User: How can a small helical protein grip a surface where greasy aromatic rings lie among positive charges? The target is endonuclease VII from Mycobacterium virus Wildcat, and the binder is a 69-residue minibinder.

Target sequence: MKRCLRCDRLKPHGQFSRWKHGDGYQTWCNHCFRIWRYRLTPQQFSAMYETQAGRCAICIEPIEIETCCIDHDHKCCPGNRSCGRCVRGLLCKSCNHGLGDFREDELIMNRAIAYVAKTDRL

Starting binder: GSKKEIFEEASKEVAKQHPYSSVEEFVAKAGEKVVDMLEEEGKIKFENITDKDFEQIKDFLYKYKKEAQ

Reply: It has to cover the rings without leaving nearby charges unpartnered. In the starting model, the binder's second and third helices and the loop between them meet target W19, W28, F33 and W36, while acidic side chains pair with target R6, K20, R37, R39 and R81. All structures and binding effects here are computed and would take experiments to confirm.

User: With that design as the running best, what do the binder swaps V27A, F46L and E55R do together?

Reply: The mutant scores far below the start. Originally V27 touches target W19, loop residue F46 lies against target W36, R37 and R39, and E55 hydrogen-bonds to target Q26. The mutant has no reliable placement, so lost hydrophobic bulk and the charge reversal both remain suspects.

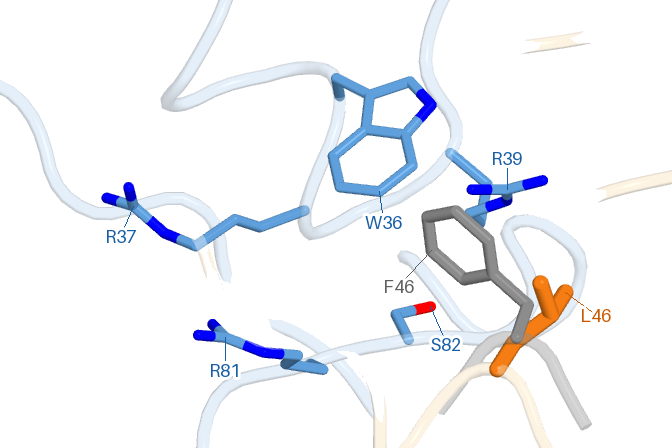
F46L near target W36, R37 and R39, with the old side chain gray, the new one orange and target residues blue. Each close-up shows one of several predicted models, with close polar atoms joined by dashes; only those that persist from model to model count as bonds in the text.

User: What about A28S, in helix 2?

Reply: It is predicted to destabilize the complex. A28 nestles against target L5 and T27, and its backbone hydrogen-bonds to target W28. Serine keeps L5 and a hydrogen bond to W28 but loses T27. A hydroxyl probably suits this snug spot less well than a plain methyl.

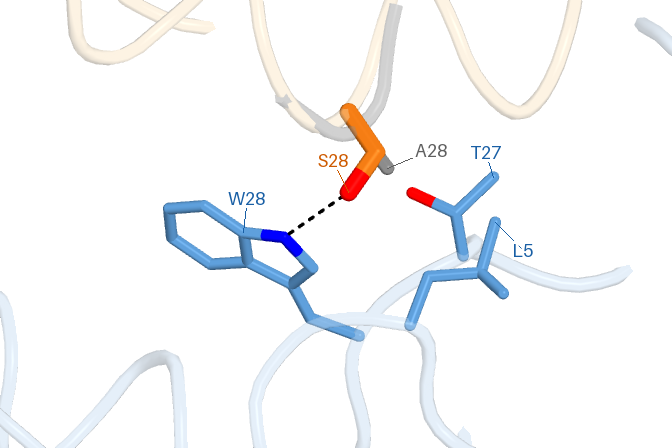
A28S beside target L5, T27 and W28.

User: And F46V by itself?

Reply: That swap is predicted to be neutral, and F46 stays. Valine gives up target W36 and R37, but still touches target R39, adds a backbone hydrogen bond to it and reaches target C83. Binder E47 also gains target C77 and S82. The new loop contacts seem to offset the missing ring.

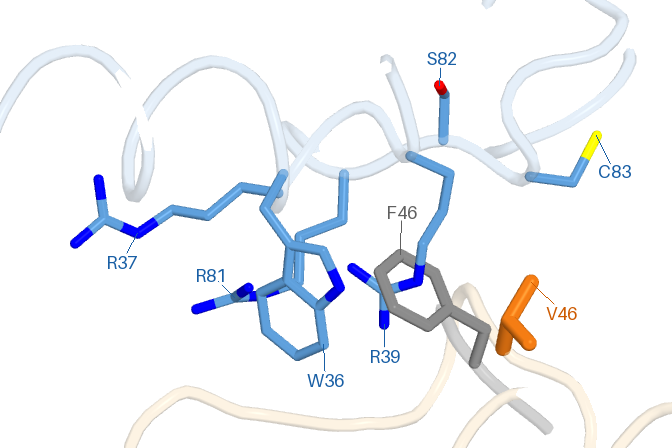
F46V among target W36, R37, R39 and C83.

User: What happens with E32R?

Reply: Predicted binding is sharply reduced. E32, in helix 2, forms a salt bridge with target R6 and lies against target W28 and W36. No trustworthy pose emerges with arginine, which plausibly turns attraction to R6 into repulsion.

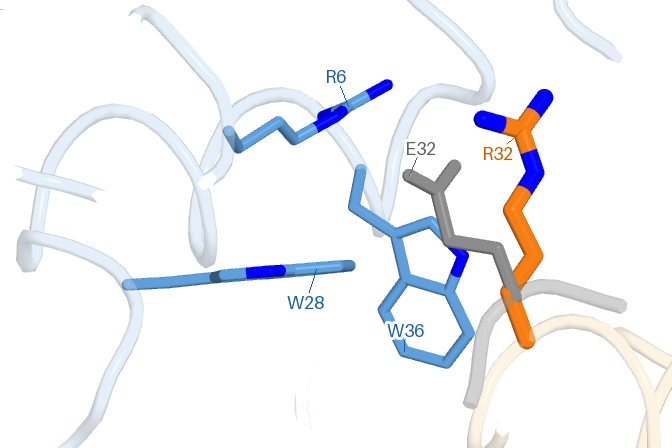
E32R with target R6, W28 and W36.

User: How do E24R, V27I and F46I fare together?

Reply: They are predicted to be strongly deleterious. In the running best, E24 touches target G22, V27 meets target W19, and F46 covers target W36, R37 and R39. The mutant's placement is uncertain. Added positive charge near a basic surface could be responsible, but so could either isoleucine.

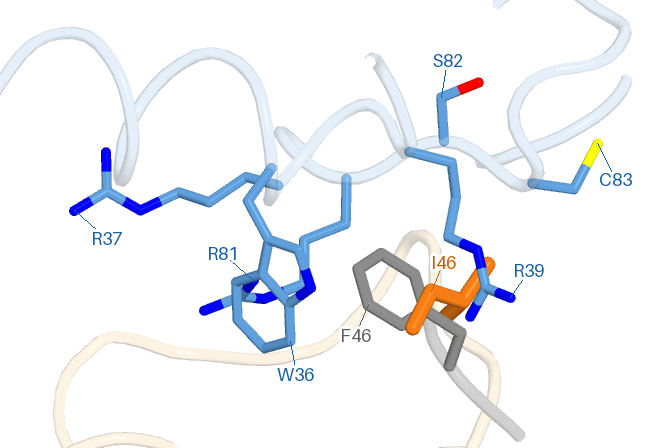
F46I, laid onto the earlier design's pose, near target W36, R37 and R39.

User: Suppose E24R comes with E55N and Y62M instead.

Reply: This mutant also scores far below the running best. Besides E24's contact with target G22, it alters two helix 3 contacts: E55 with target Q26, and Y62 with target W19 and H21. With no dependable pose and no test of E24R alone, the cause stays open.

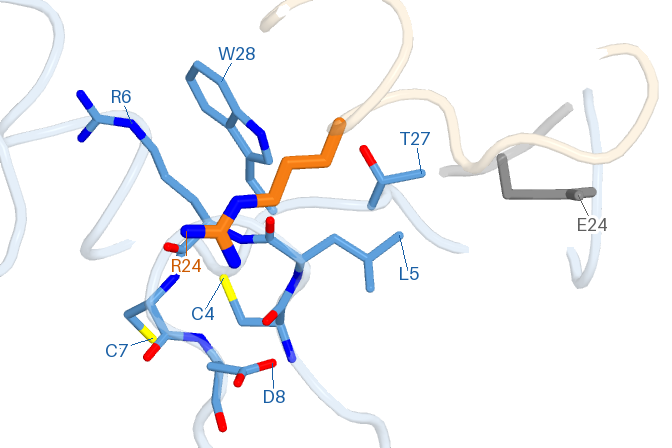
E24R, laid onto the earlier design's pose, near target L5, R6, T27 and W28.

User: What about E25S, D36G and E39D, all in helix 2?

Reply: The trio is predicted to diminish binding greatly. E25 only grazes target L5, but binder D36 and E39 both form salt bridges with target R39. The mutant cannot be placed with confidence. Glycine removes one carboxylate and may loosen the helix, while aspartate shortens the other's reach.

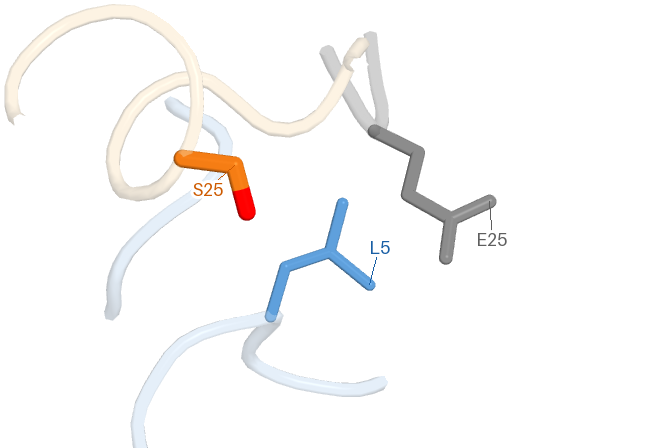
E25S, laid onto the earlier design's pose, beside target L5.

User: And E32F, F46K and E55H?

Reply: Together they are predicted to destabilize the complex severely, leaving no credible pose. The acids that pair with target R6 and Q26 disappear, and a lysine replaces the ring beside target R37 and R39. Making the binder more positive plausibly works against it here.

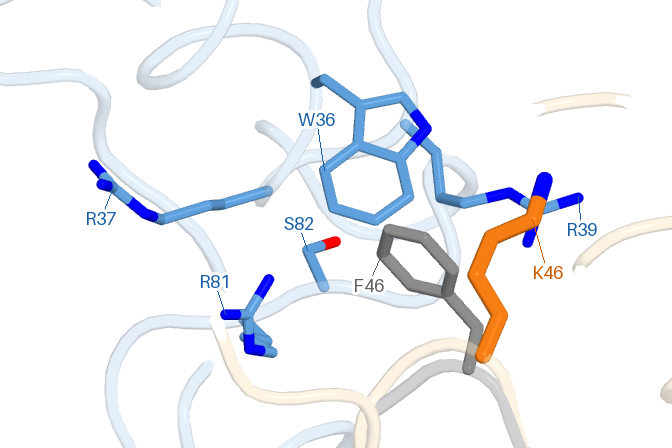
F46K, laid onto the earlier design's pose, near target W36, R37 and R39.

User: What does Y62E do alone?

Reply: It scores far below the running best. Tyrosine rests against target W19 and H21. Glutamate still touches H21 and hydrogen-bonds to it, but loses W19. Meanwhile, binder E24 leaves target G22, pairing with target K2 and approaching the like-charged target D23. The new polar contacts apparently cannot replace a ring against W19.

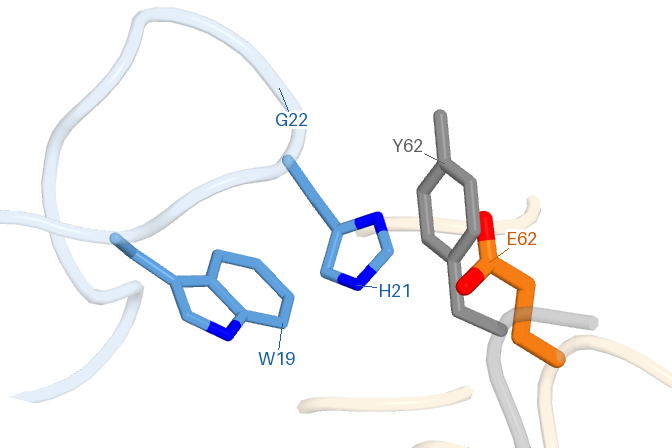
Y62E beside target W19, H21 and G22.

User: What if helix 3 takes E55F, D59E and Y62T?

Reply: Predicted binding is reduced. Position 55 trades its hydrogen bond with target Q26 for contact with target F33. Position 59 keeps its bond to target H21 but loses the salt bridge with target K20. Threonine at 62 only skims target W19 and H21. Any of these losses could contribute.

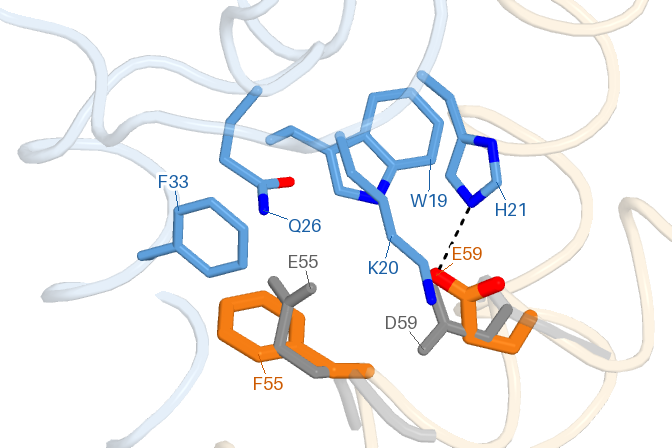
D59E and E55F with target K20, H21, Q26 and F33.

User: How about S11L, E32Y and F46P?

Reply: The combination is predicted to be highly deleterious, and its pose is unresolved. S11, in helix 1, has no lasting target contact. Tyrosine at 32 removes the charge that pairs with target R6, and proline constrains the loop where F46 meets target W36, R37 and R39. Their separate effects are unknown.

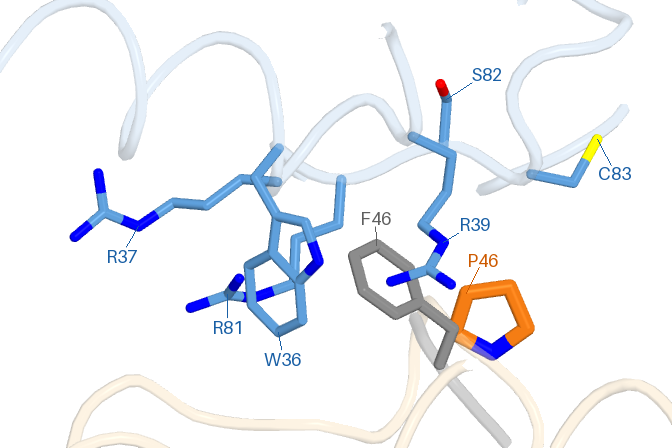
F46P near target W36, R37 and R39.

User: What does the loop swap I49L do?

Reply: It is predicted to stabilize the complex and becomes the running best. I49 contributes a backbone hydrogen bond to target R81. Leucine retains that and also reaches target W36, while binder K29 gains a hydrogen bond to the backbone of target L5. Leucine branches farther from the backbone than isoleucine, which may help it meet the ring.

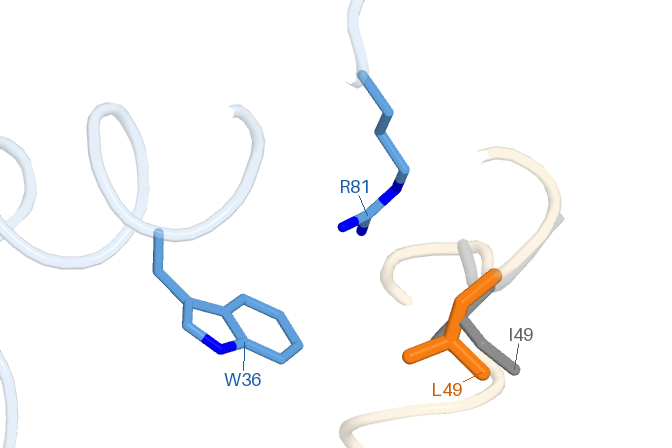
I49L with target W36 and R81.

User: With L49 carried forward, what about V27L, A28P and V35T?

Reply: That mutant scores far below the running best, with no convincing placement. These helix 2 positions normally meet the target's tryptophans: V27 at W19, A28 at W28 and V35 at W36. Proline may distort the helix around A28's backbone hydrogen bond, and threonine brings polarity to a greasy contact, but neither is isolated.

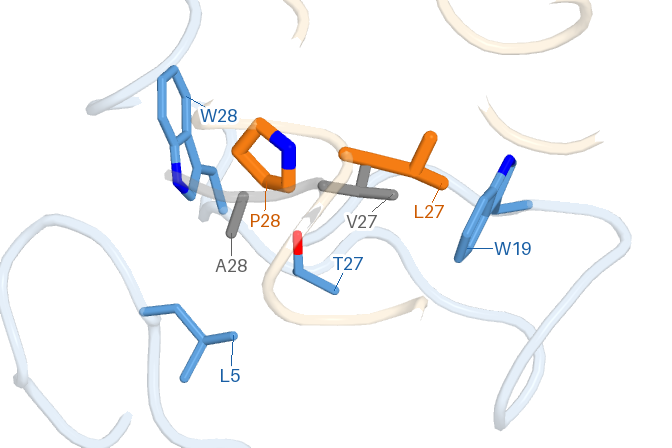
A28P and V27L near target L5, W19, T27 and W28.

User: And the binder swaps E39R, F54R and Y62F?

Reply: They are predicted to diminish binding drastically. E39R puts a positive charge opposite target R39, F54R puts another where a ring sits among target W28, F33 and W36, and Y62F removes a hydroxyl near target H21. Either arginine looks costly, though the model offers no reliable pose to check.

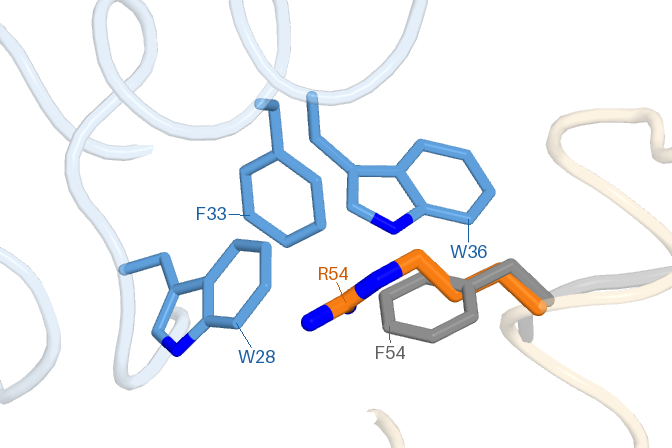
F54R among target W28, F33 and W36.

User: What comes of V27L, E47A and Y62L?

Reply: Predicted binding is greatly reduced. Position 27 still touches target W19 and position 47 still touches target C77, but leucine at 62 keeps only target H21, losing W19. Binder E55 gains a hydrogen bond to W19, while the binder's E24 and K29 lose target G22 and L5. The pattern at 62 echoes Y62E, although the other swaps may contribute.

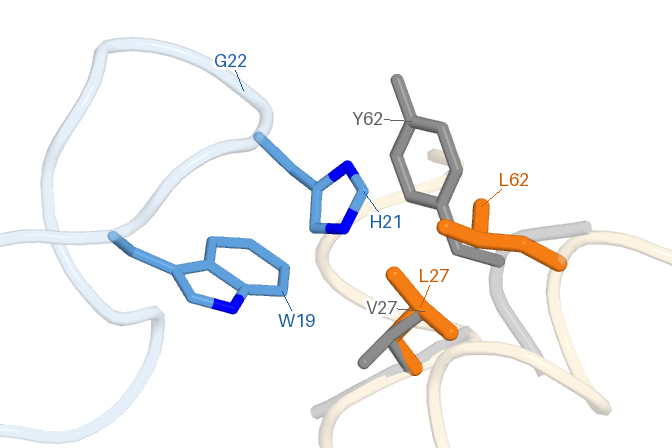
Y62L and V27L near target W19, H21 and G22.

User: What about S22T?

Reply: Predicted binding is essentially unchanged, so S22 stays. Neither serine nor threonine at this loop position makes sustained contact with the target, which fits an extra methyl mattering little.

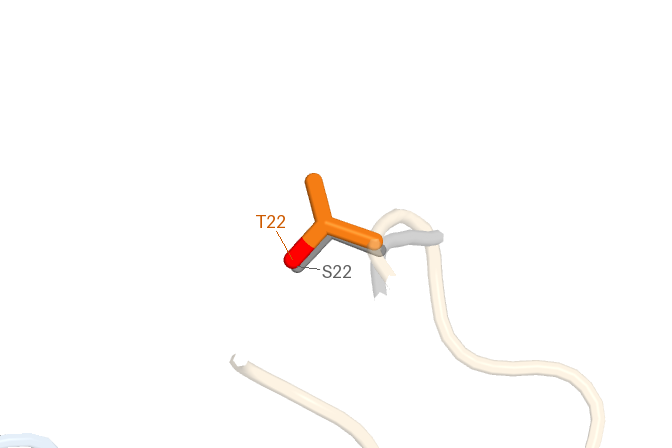
S22T, with no target residue close enough to be drawn.

User: And A28R?

Reply: It is predicted to be strongly deleterious. Alanine fits closely against target L5 and the W28 region, whereas the arginine mutant has no settled pose. A long, charged side chain probably lacks room, and target R6 is nearby. Along with A28S, this suggests a preference for something small and nonpolar.

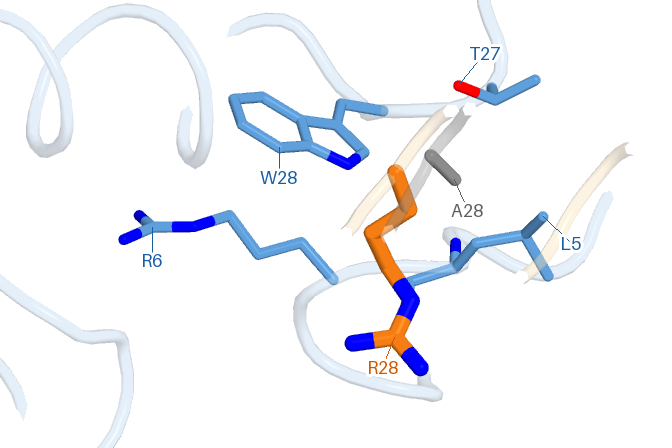
A28R near target L5, R6, T27 and W28.

User: How does D59Y fare?

Reply: It scores below the running best. Aspartate forms a salt bridge with target K20 and a hydrogen bond with target H21, while tyrosine holds no steady contact. A short acid seems to fit, especially as the earlier mutant containing D59E also loses K20.

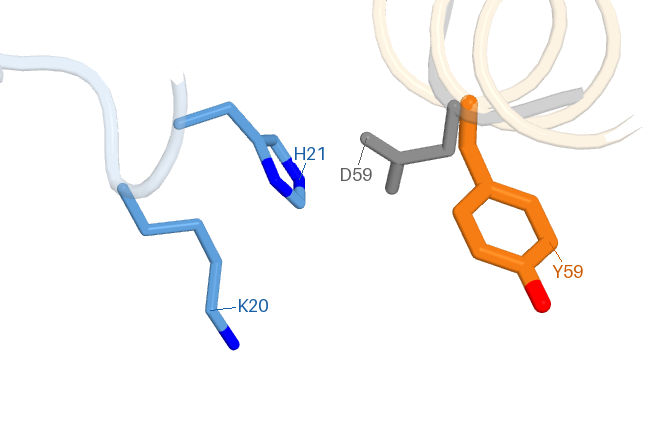
D59Y beside target K20 and H21.

User: What about E8I, Y62W and E67A?

Reply: This mutant is predicted to boost binding, and all three swaps join the running best. Positions 8 and 67 have no persistent target contact before or after. Tryptophan at 62 keeps target W19 and H21, adds target G22 and hydrogen-bonds to H21. Binder E55 gains a hydrogen bond to W19, while the binder's E24 and K29 lose G22 and L5. The larger ring is a plausible contributor, but without a single-swap test the credit belongs to the set.

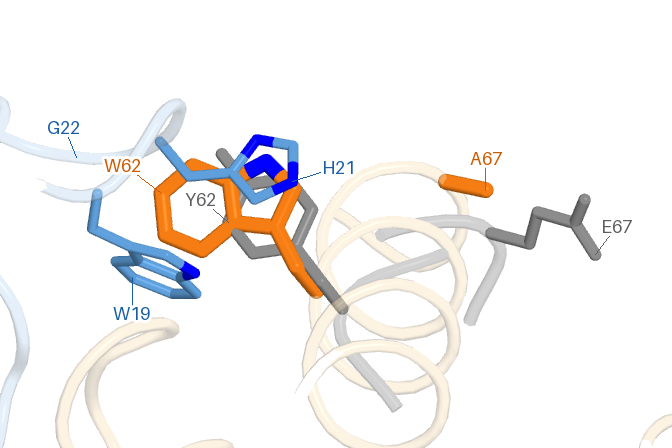
Y62W and E67A, with target W19, H21 and G22.

User: Which design is best overall?

Reply: That one, carrying E8I, I49L, Y62W and E67A. It scores far above the start and has a confidently predicted interface.

Final binder: GSKKEIFIEASKEVAKQHPYSSVEEFVAKAGEKVVDMLEEEGKIKFENLTDKDFEQIKDFLWKYKKAAQ

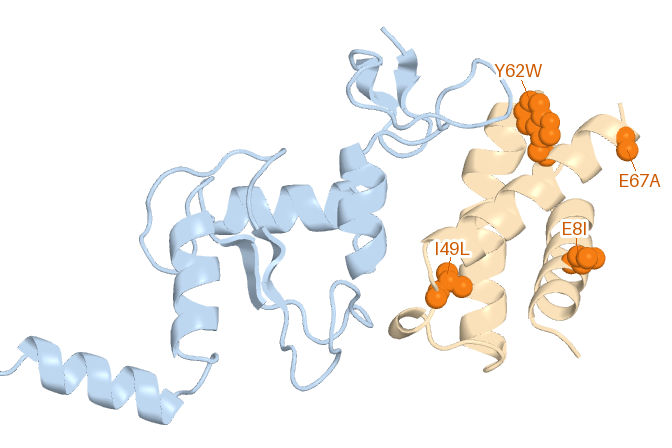
The whole final complex, with the target pale blue, the binder pale orange and side chains that differ from the start as orange spheres.

User: So what does this target want from a binder?

Reply: The predictions favor nonpolar cover for its aromatic rings, bordered by acids. Binder V35, L49 and F54 meet target W36, with F54 also touching target W28 and F33. Binder V27 and a large aromatic at 62, tryptophan in the best design, meet target W19. Position 28 favors alanine, while 46 accepts phenylalanine or valine.

Around these, the favored design pairs binder E32 with target R6, binder D36 and E39 with target R39, binder D51 with target R37 and R81, and binder D59 with target K20 and H21. Binder E55 and K58 hydrogen-bond to target Q26. Single swaps support the acids at 32 and 59; the case for the others rests on contacts or combined mutants.

The predictions argue against arginine at 28 or 32, serine at 28, tyrosine at 59 and glutamate at 62. Less directly, they disfavor adding positive charge to this face, putting proline or glycine in helix 2, or giving up position 62's contact with target W19.